Nanobody variants against a GFA family protein

The target is a GFA family protein from Roseobacteraceae.

Target sequence: MADCVEVSLGTKCWTGKTLRFAGGCHCGAIRVELETSRRPEDQILGACQCSFCRKHNARAFSDPSARLSITTSQYDALHLYEFGLCTSKQVICNRCGVYVAMILIDDEEVLSVLNIDALNERARFTQEARPRVYDNESKAERIQRRRQQWIPTTLVGWLN

Starting nanobody, numbered sequentially rather than by an antibody scheme: QVQLVESGGGLVQAGGSLRLSCAASGRLSSNIAMGWFRQAPGKERDIVAAIQPEVGLTYYADSVKGRFTISRDNAKNTVYLQMNSLKPEDTAVYYCNAKQYDSSSGRRYNSWGQGTQVTVSS

This is the structural model for those sequences.
């Protein structure tokens, strides 16, 4: 049975089971695995309207109850792009250029927003992303919101 | 653009430990990735361990997993390689490497240190 609540980003529903979705960049140098208890069709997707995000129109996923792992196959795979207030890092593959995620490093924790279209099963996430505007936040307000909304994330590296 | 200074090599008995240091200076990018490579006599230079210091992501060759630890001193732009349970086959010149992308110039840089000798006697 799904449980549903209303939150600032819409309605969230849970299935009680852990679902796993794999994905990554185009060349495979960055891989992701998303764990969530909500079905693809029940996820709430955002479209950040900042100057960077409007250039790629990625459908943004965040959920503090989800878990994300980001795995790299090469030590120089990550391009970490910053702009504006420099409060987060855009994770772009250094080899193929695909934007995968936005991360924040907060006191030894990594929090993220996933580009849901980096998932292999992206076609199952059928909903349109809703516009999000954060221009009026202070740096401190932006970080506090992210602590409450973003995905707890683990970074993993290996050498083949 | 980046200068790398290695230290900490030397002679040690099998089973012993050493700690290598690599201090990076110059223009540093959050996109810098740093690693340790080694070259034994008559062999090619092989990757040993690497770190992306900004996010603390680490990588290890299979031959050193569980024995070597790469780490960063956040305050000093220094990367360390703690080498425990050393074996004679770990004998090599160890080189520090840094790769970075400079977004202001759009250029990629690949820098090497001078190398430090590690000798493990049986």
């Amino acid at each position: 049975m799904a449980d549903c609540v209303e939150v600032s980003l819409g309605t969230k529903c849970w299935t009680g089971k852990t679902l796993r979705f794999a994905g990554g960049c185009h060349c495979g140098a960055i891989r992701v695995e998303l764990e969530t208890s909500r079905r693809p069709e029940d996820q709430i997707l955002g479209a950040c309207q900042c100057s960077f995000c409007r250039k790629h129109n990625a459908r943004a996923f965040s959920d503090p109850s989800a878990r994300l792992s980001i795995t790299t196959s090469q030590y120089d795979a990550l391009h970490l792009y910053e702009f504006g207030l420099c409060t987060s890092k855009q994770v772009i593959c250094n080899r193929c250029g695909v934007y995968v995620a936005m991360i924040l490093i907060d006191d030894e924790e990594v929090l993220s927003v996933l580009n849901i279209d980096a998932l292999n099963e992206r076609a199952r996430f059928t909903q349109e992303a809703r516009p999000r505007v954060y221009d009026n936040e202070s740096k401190a307000e932006r970080i506090q919101r992210r602590r409450q909304q973003w995905i707890p994330t683990t970074l993993v590296g290996w050498l083949n | 653009q980046v200068q790398l200074v290695e230290s900490g090599g030397g002679l040690v008995q099998a089973g012993g430990s050493l700690r290598l240091s690599c201090a990076a200076s110059g223009r540093l990018s959050s996109n810098i990735a740093m690693g340790w490579f080694r070259q034994a006599p008559g062999k090619e230079r092989d990757i040993v361990a690497a770190i992306q210091p900004e996010v603390g992501l680490t990588y290890y060759a299979d031959s050193v997993k569980g024995r070597f630890t790469i780490s960063r001193d956040n305050a000093k732009n220094t990367v360390y390689l703690q080498m425990n349970s050393l074996k004679p086959e770990d004998t090599a010149v160890y080189y520090c490497n840094a790769k970075q992308y400079d977004s202001s110039s759009g250029r990629r840089y690949n820098s090497w240190g001078q190398g430090t000798q590690v000798t493990v006697s049986s």

All structures and binding effects here are computed predictions, not experimental results.

The first variant changed the nanobody at two positions, Ser30Thr in CDR1 and Ser105Thr in CDR3. Ser30 had grazed target Leu80, and Ser105 had no stable contact. The pair was predicted to be beneficial, and the variant became the parent, the design on which further changes were made. Neither threonine engaged the target, so any effect was probably indirect. Binder Ile32 gained contact with target Asp76, binder Asn31 lost target Leu80, and a hydrogen bond to target Tyr75 passed from binder Asn97 to Lys99.

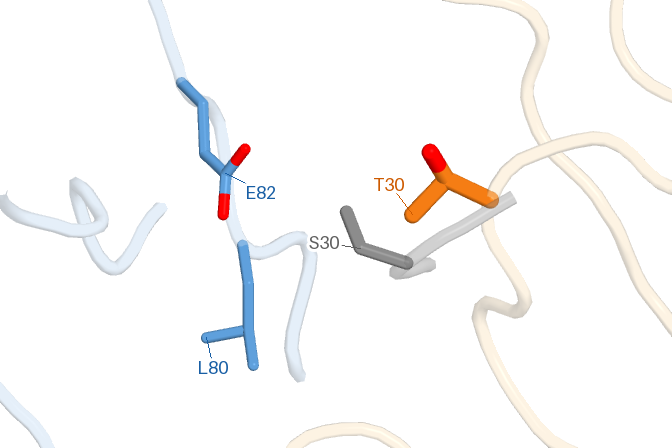
Ser30Thr near target Leu80 and Glu82, with the old side chain gray, the new one orange and target residues blue. Dashes in these pictures mark polar contacts in a single prediction; the text counts only contacts that most of the models share.

Next, the reversion Thr30Ser was paired with Gln52Phe in CDR2. Thr30 had no lasting contact, while Gln52 brushed target Leu80. The variant ranked far worse and could not be placed reliably on the target. Since the starting design had bound with Ser30 in the model, crowding by the bulky phenylalanine was the likelier cause.

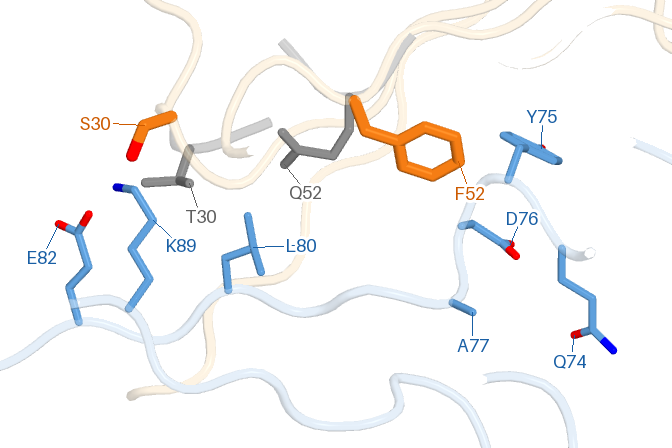
Gln52Phe and Thr30Ser laid onto the parent's pose, with target Tyr75, Asp76, Leu80 and Lys89.

Gln52Asn came with Ser103Gly and Asn110Asp in CDR3. Of the old residues, only Gln52 reached the target, lightly, at Leu80. Predicted affinity was lower. Asn52 skimmed target Leu78 and Leu80, and the other two stayed clear. Despite some new contacts elsewhere, binder Ile47 and Tyr59 lost target Leu159, and binder Lys99 lost its hydrogen bond to target Tyr75, which may explain the decline.

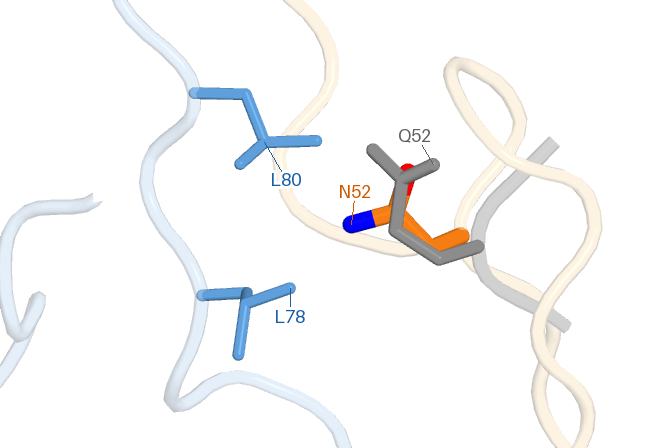
Gln52Asn beside target Leu78 and Leu80.

Another variant combined Leu57Tyr and Thr58Gly in CDR2 with Tyr101His in CDR3. Leu57 had rested on the target strand formed by Leu155, Val156 and Gly157, Thr58 had grazed Gly157, and Tyr101 had lain against target His79. These changes were predicted to destabilize the complex greatly, and no dependable binding mode emerged. A ring might have fitted the leucine's place poorly, or glycine might have loosened the loop.

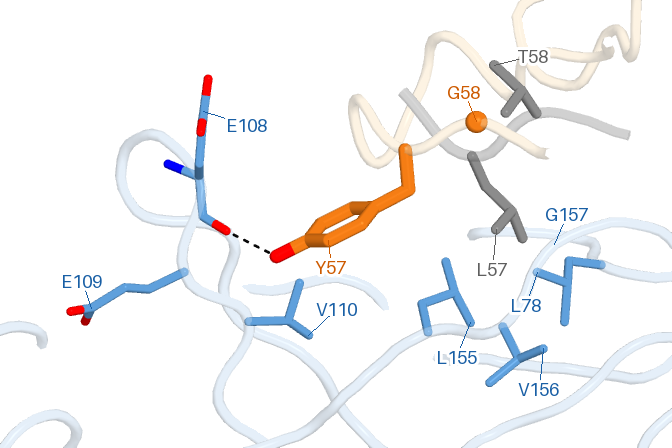
Leu57Tyr and Thr58Gly, with target Leu78, Leu155, Val156 and Gly157.

Ile32Val in CDR1 was tried with Asn97Ser and Tyr101Gln in CDR3. The old residues had met target Asp76, Tyr75 (faintly) and His79, respectively. The variant was predicted to bind far more weakly, with no trustworthy placement. All three side chains became smaller, perhaps leaving this patch underfilled.

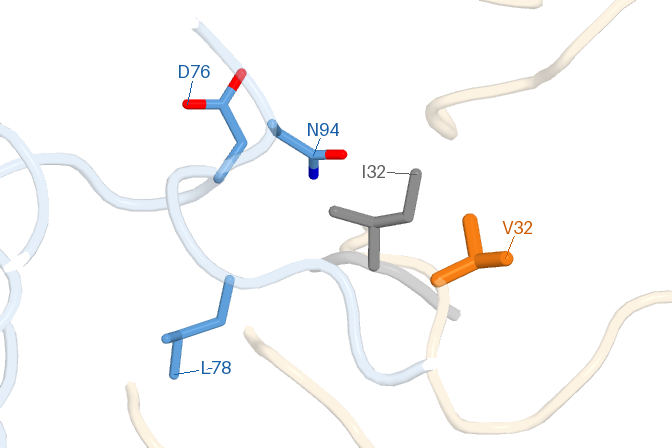
Ile32Val near target Asp76, Leu78 and Asn94.

Tyr59Met was made alone, in CDR2, where the tyrosine had contacted target Thr72, Tyr75, Gly157, Trp158 and Leu159. Predicted affinity was higher, and this variant became the parent. Methionine kept those partners except Thr72. Binder Tyr60 gained a backbone-to-backbone hydrogen bond with target Leu159, and the hydrogen bond to target Tyr75 returned from binder Lys99 to Asn97. The flexible, nonpolar side chain may have let the two backbones settle together.

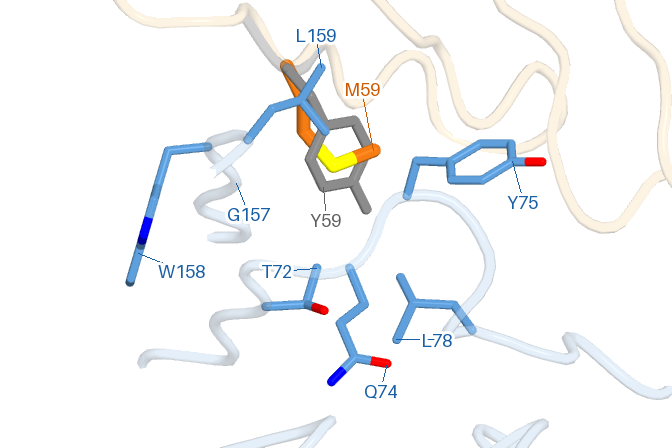
Tyr59Met among target Thr72, Tyr75, Gly157, Trp158 and Leu159.

Val55Leu in CDR2 was then combined with Leu57Tyr and Tyr101Phe. On the target, Val55 had touched Ile105 and Leu155, Leu57 had touched Leu155 and Val156, and Tyr101 had touched His79. The combination ranked far worse. Leu55 additionally reached target Leu80 and Ile103, Phe101 kept His79, and Tyr57 traded Val156 for Leu78 and Gly157. However, binder Gln52 lost its packing on target Leu80, and binder Tyr60 lost its backbone bond. The larger side chains may have nudged CDR2 out of position.

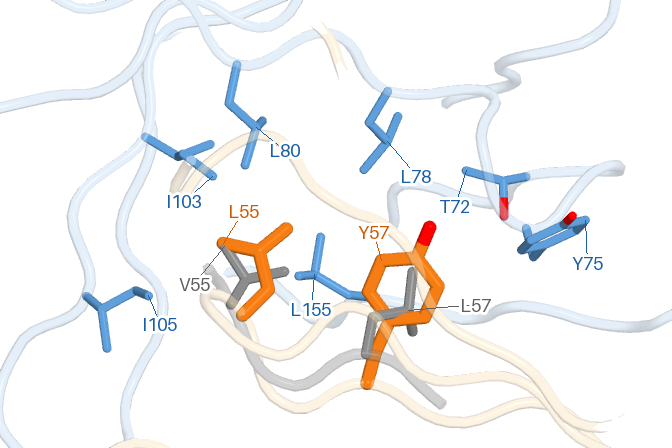
Leu57Tyr and Val55Leu, with target Leu78, Leu80, Ile103, Ile105 and Leu155.

Leu57Arg, Thr58Tyr and Tyr101Phe followed, replacing residues that had met target Leu155 and Val156, Gly157 (marginally), and His79, respectively. The set was predicted to be strongly deleterious, and its placement was uncertain. A charge against a nonpolar strand was a plausible cause, as was the added bulk at 58.

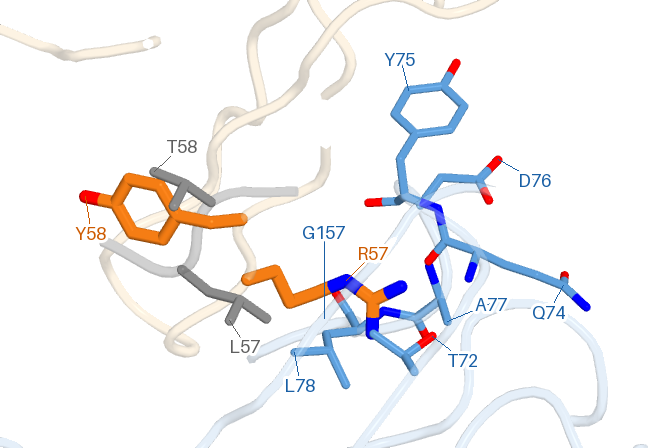
Leu57Arg and Thr58Tyr laid onto the parent's pose, with target Thr72, Tyr75, Leu78 and Gly157.

Leu57Tyr was also tested alone, removing the leucine from target Leu155 and Val156. Predicted affinity was much lower. The ring lay against target Leu78, Leu155 and Gly157, while the binder lost the contact of Gln52 with Leu80, that of Met59 with Trp158, and the backbone bond of Tyr60. Tyrosine apparently fitted only at its neighbours' expense, which could account for both earlier variants that carried it.

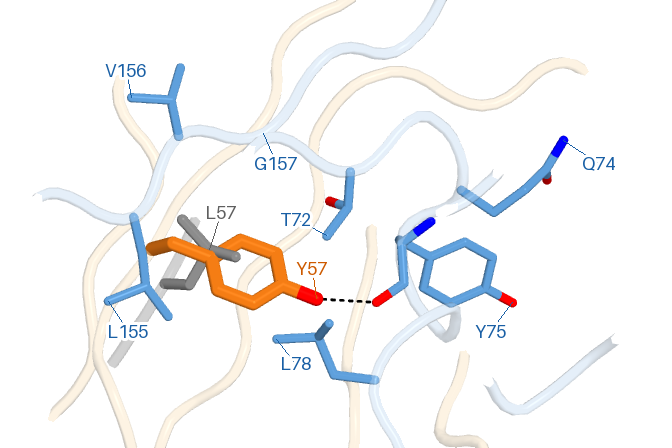
Leu57Tyr with target Leu78, Leu155, Val156 and Gly157.

Leu57Thr put a smaller, more polar residue at the same contact with target Leu155 and Val156. It was predicted to destabilize the complex severely, leaving no credible binding mode. Threonine probably covered too little of the nonpolar surface. Together with the tyrosine result, this suggested a need for leucine's particular size and shape.

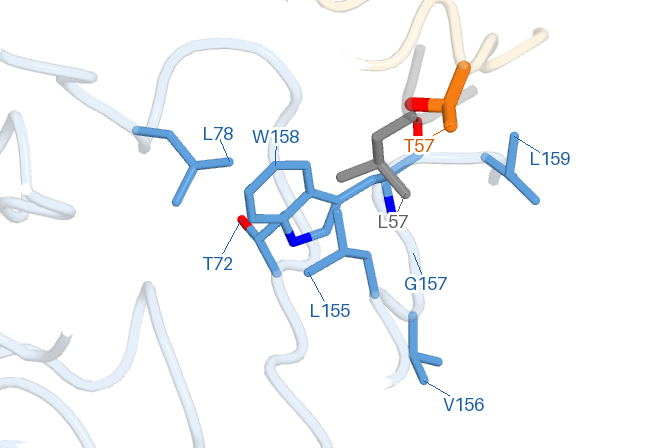
Leu57Thr near target Leu155, Val156 and Gly157.

The reversions Met59Tyr and Thr105Ser were joined by Ser103Gly. Met59 had contacted target Tyr75, Gly157, Trp158 and Leu159, and the two CDR3 residues had no steady partners. The variant was predicted to bind more weakly. Tyr59 added packing and hydrogen bonds with target Thr72 and Gln74, but binder Tyr60 lost its backbone bond and binder Gln52 no longer pressed on target Leu80. This agreed with the earlier preference for methionine, although the CDR3 changes could have contributed.

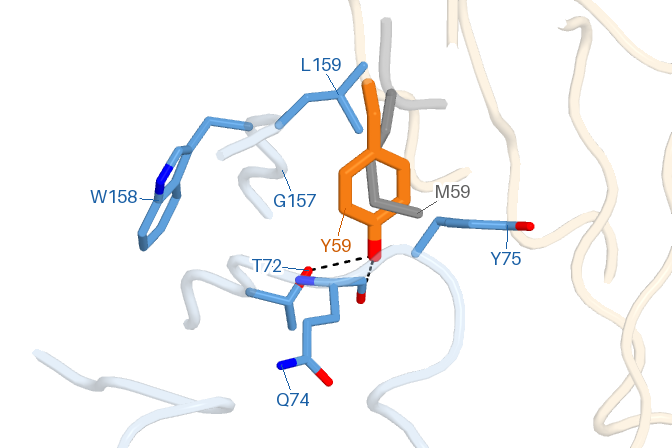
Met59Tyr among target Thr72, Gln74, Tyr75, Gly157, Trp158 and Leu159.

Glu54Phe in CDR2 was combined with Asn97Ser and Arg108Lys in CDR3. Glu54 had formed a salt bridge with target Lys89 while lying near the like-charged target Glu82. Asn97 and Arg108 had hydrogen-bonded to target Tyr75 and Asn94, respectively. This variant ranked far worse and had no reliable placement. Phenylalanine could not form the salt bridge, and the shorter serine and lysine may have missed their partners.

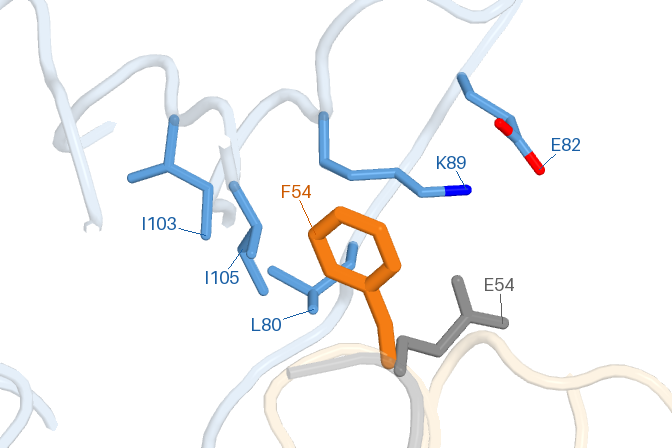
Glu54Phe near target Leu80, Glu82 and Lys89.

Val55Asp and Tyr101Arg placed charges where valine had met target Ile105 and Leu155 and tyrosine had met target His79. The pair was predicted to be highly deleterious, and the model found no convincing complex. Burying aspartate among aliphatic side chains strips away its water without supplying a partner, a likely cost here, though the arginine may have added to it.

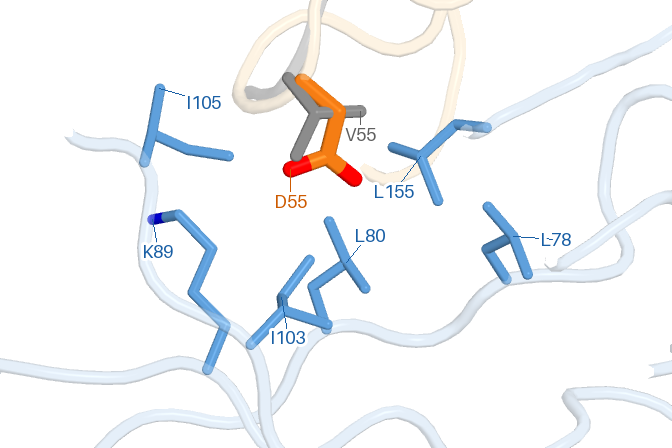
Val55Asp laid onto the parent's pose, with target Leu80, Ile103, Ile105 and Leu155.

Leu57Gly and Thr58Leu moved the leucine one position along, from the contact with target Leu155 and Val156 to a site that only brushed target Gly157. Predicted affinity was far lower, and the binding mode was unresolved. Adjacent side chains in an extended chain point in opposite directions, so Leu58 probably could not fill the gap.

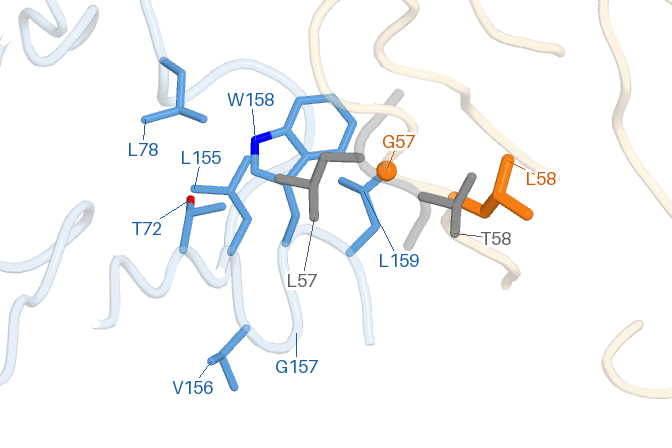
Leu57Gly and Thr58Leu, with target Leu155, Val156 and Gly157.

Ile32Tyr, Met59Gly and Lys99Phe altered all three CDRs. Ile32 had touched target Asp76, and Met59 had lain among target Tyr75, Gly157, Trp158 and Leu159. Lys99 had contacted Tyr75 and formed a salt bridge with Asp76. The variant was predicted to bind much more weakly and could not be positioned with confidence. Glycine presumably left a cavity, and the two rings may have crowded Asp76.

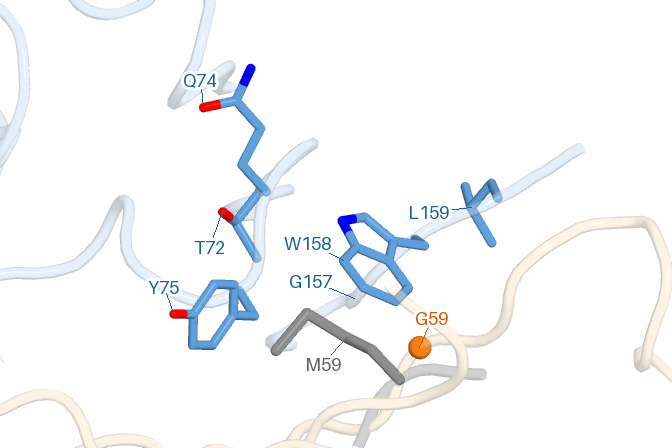
Met59Gly among target Tyr75, Gly157, Trp158 and Leu159.

Leu57Arg was next paired with Ser103Gly and Arg108Gln. Leu57 had covered target Leu155 and Val156, Ser103 had no stable partner, and Arg108 had hydrogen-bonded to target Asn94. The result ranked far worse, without a dependable placement. Arginine at 57 was not isolated, but the outcome matched every other replacement of that leucine.

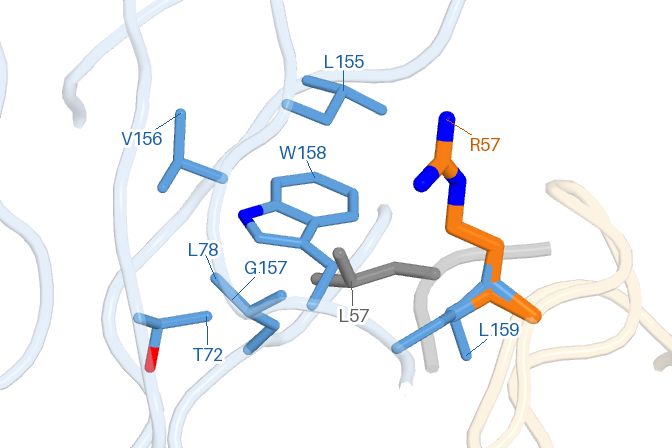
Leu57Arg near target Leu78, Leu155, Val156 and Gly157.

Met59Phe came with Tyr101Met and Asn110Asp. Met59 had contacted target Tyr75, Gly157, Trp158 and Leu159, Tyr101 had contacted target His79, and Asn110 had no steady contact. The changes were predicted to stabilize the complex, and the variant became the parent. Phe59 kept methionine's partners and added target Thr72 and Gln74, Met101 retained His79, and Asp110 stayed clear of the target. The binder gave up the backbone bond of Tyr60, the hydrogen bond of Asn97 and the salt bridge of Lys99, so none of these appeared essential. Broader packing without a hydroxyl to bury may have compensated, but the credit belonged to the three changes jointly.

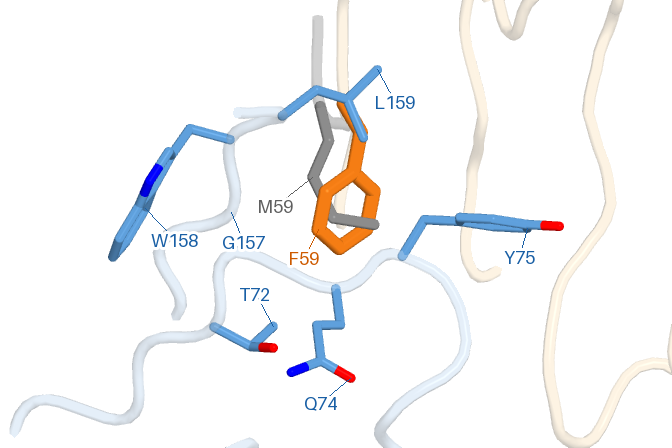
Met59Phe among target Thr72, Gln74, Tyr75, Gly157, Trp158 and Leu159.

Glu54Met, Thr58Val and Arg108Glu were made together. Glu54 had been salt-bridged to target Lys89, Thr58 had skimmed target Gly157, and Arg108 had hydrogen-bonded to the side chain and backbone of target Asn94. Predicted affinity was much lower. Met54 lay against target Leu80 and Lys89 without a salt bridge, and Val58 grazed target Trp158. Glu108 still bonded to Asn94, though not to its backbone, and sat near the negatively charged target Asp76. Binder Lys99 also lost contact with target Tyr75. Losing an attraction while adding a repulsion probably explained much of the drop.

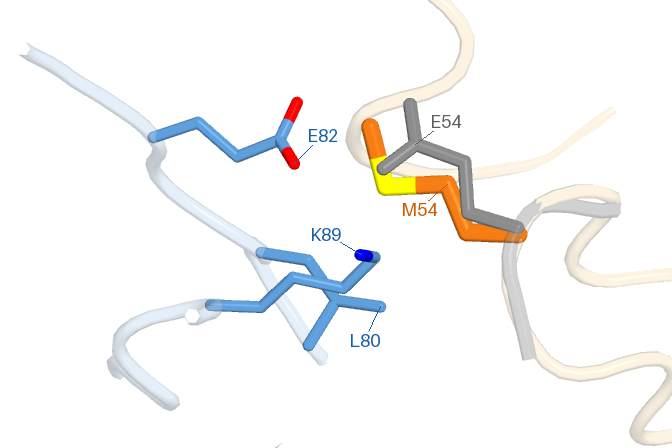
Glu54Met with target Leu80, Glu82 and Lys89.

The best design overall carried Ser30Thr, Tyr59Phe, Tyr101Met, Ser105Thr and Asn110Asp. It ranked far better than the starting nanobody, and its interface was predicted with confidence.

Best design: QVQLVESGGGLVQAGGSLRLSCAASGRLSTNIAMGWFRQAPGKERDIVAAIQPEVGLTFYADSVKGRFTISRDNAKNTVYLQMNSLKPEDTAVYYCNAKQMDSSTGRRYDSWGQGTQVTVSS

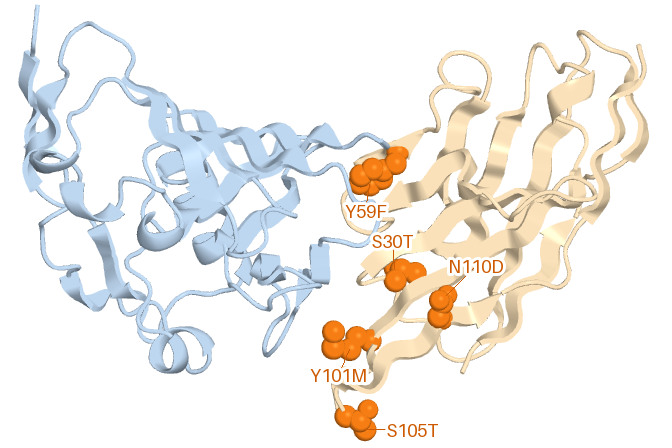
The whole final complex, with the target pale blue, the nanobody pale orange and side chains that differ from the start as orange spheres.

For this target, the predictions favor a closely fitted nonpolar CDR2. The clearest preference is for binder Leu57 against target Leu155 and Val156, where both tyrosine and threonine alone were strongly deleterious in the model. Binder position 59 favors a large nonpolar side chain against target Tyr75, Gly157, Trp158 and Leu159: methionine outranked tyrosine, and phenylalanine appeared in the best design. Binder Val55 suits the patch of target Leu80, Ile105 and Leu155. Binder Ala33, Phe37, Ile47 and Ala50 surround target Tyr75 and were never varied.

On the less direct evidence of combined changes, the predictions also favor keeping binder Glu54 opposite target Lys89, Arg108 at Asn94, Gln52 at Leu80, and Ile32 and Lys99 at Asp76, with methionine or tyrosine at 101 against His79. They argue against charges at binder positions 55 and 57, rings at 52 and 57, glycine at 57 and 59, and an acidic side chain at 108 near target Asp76.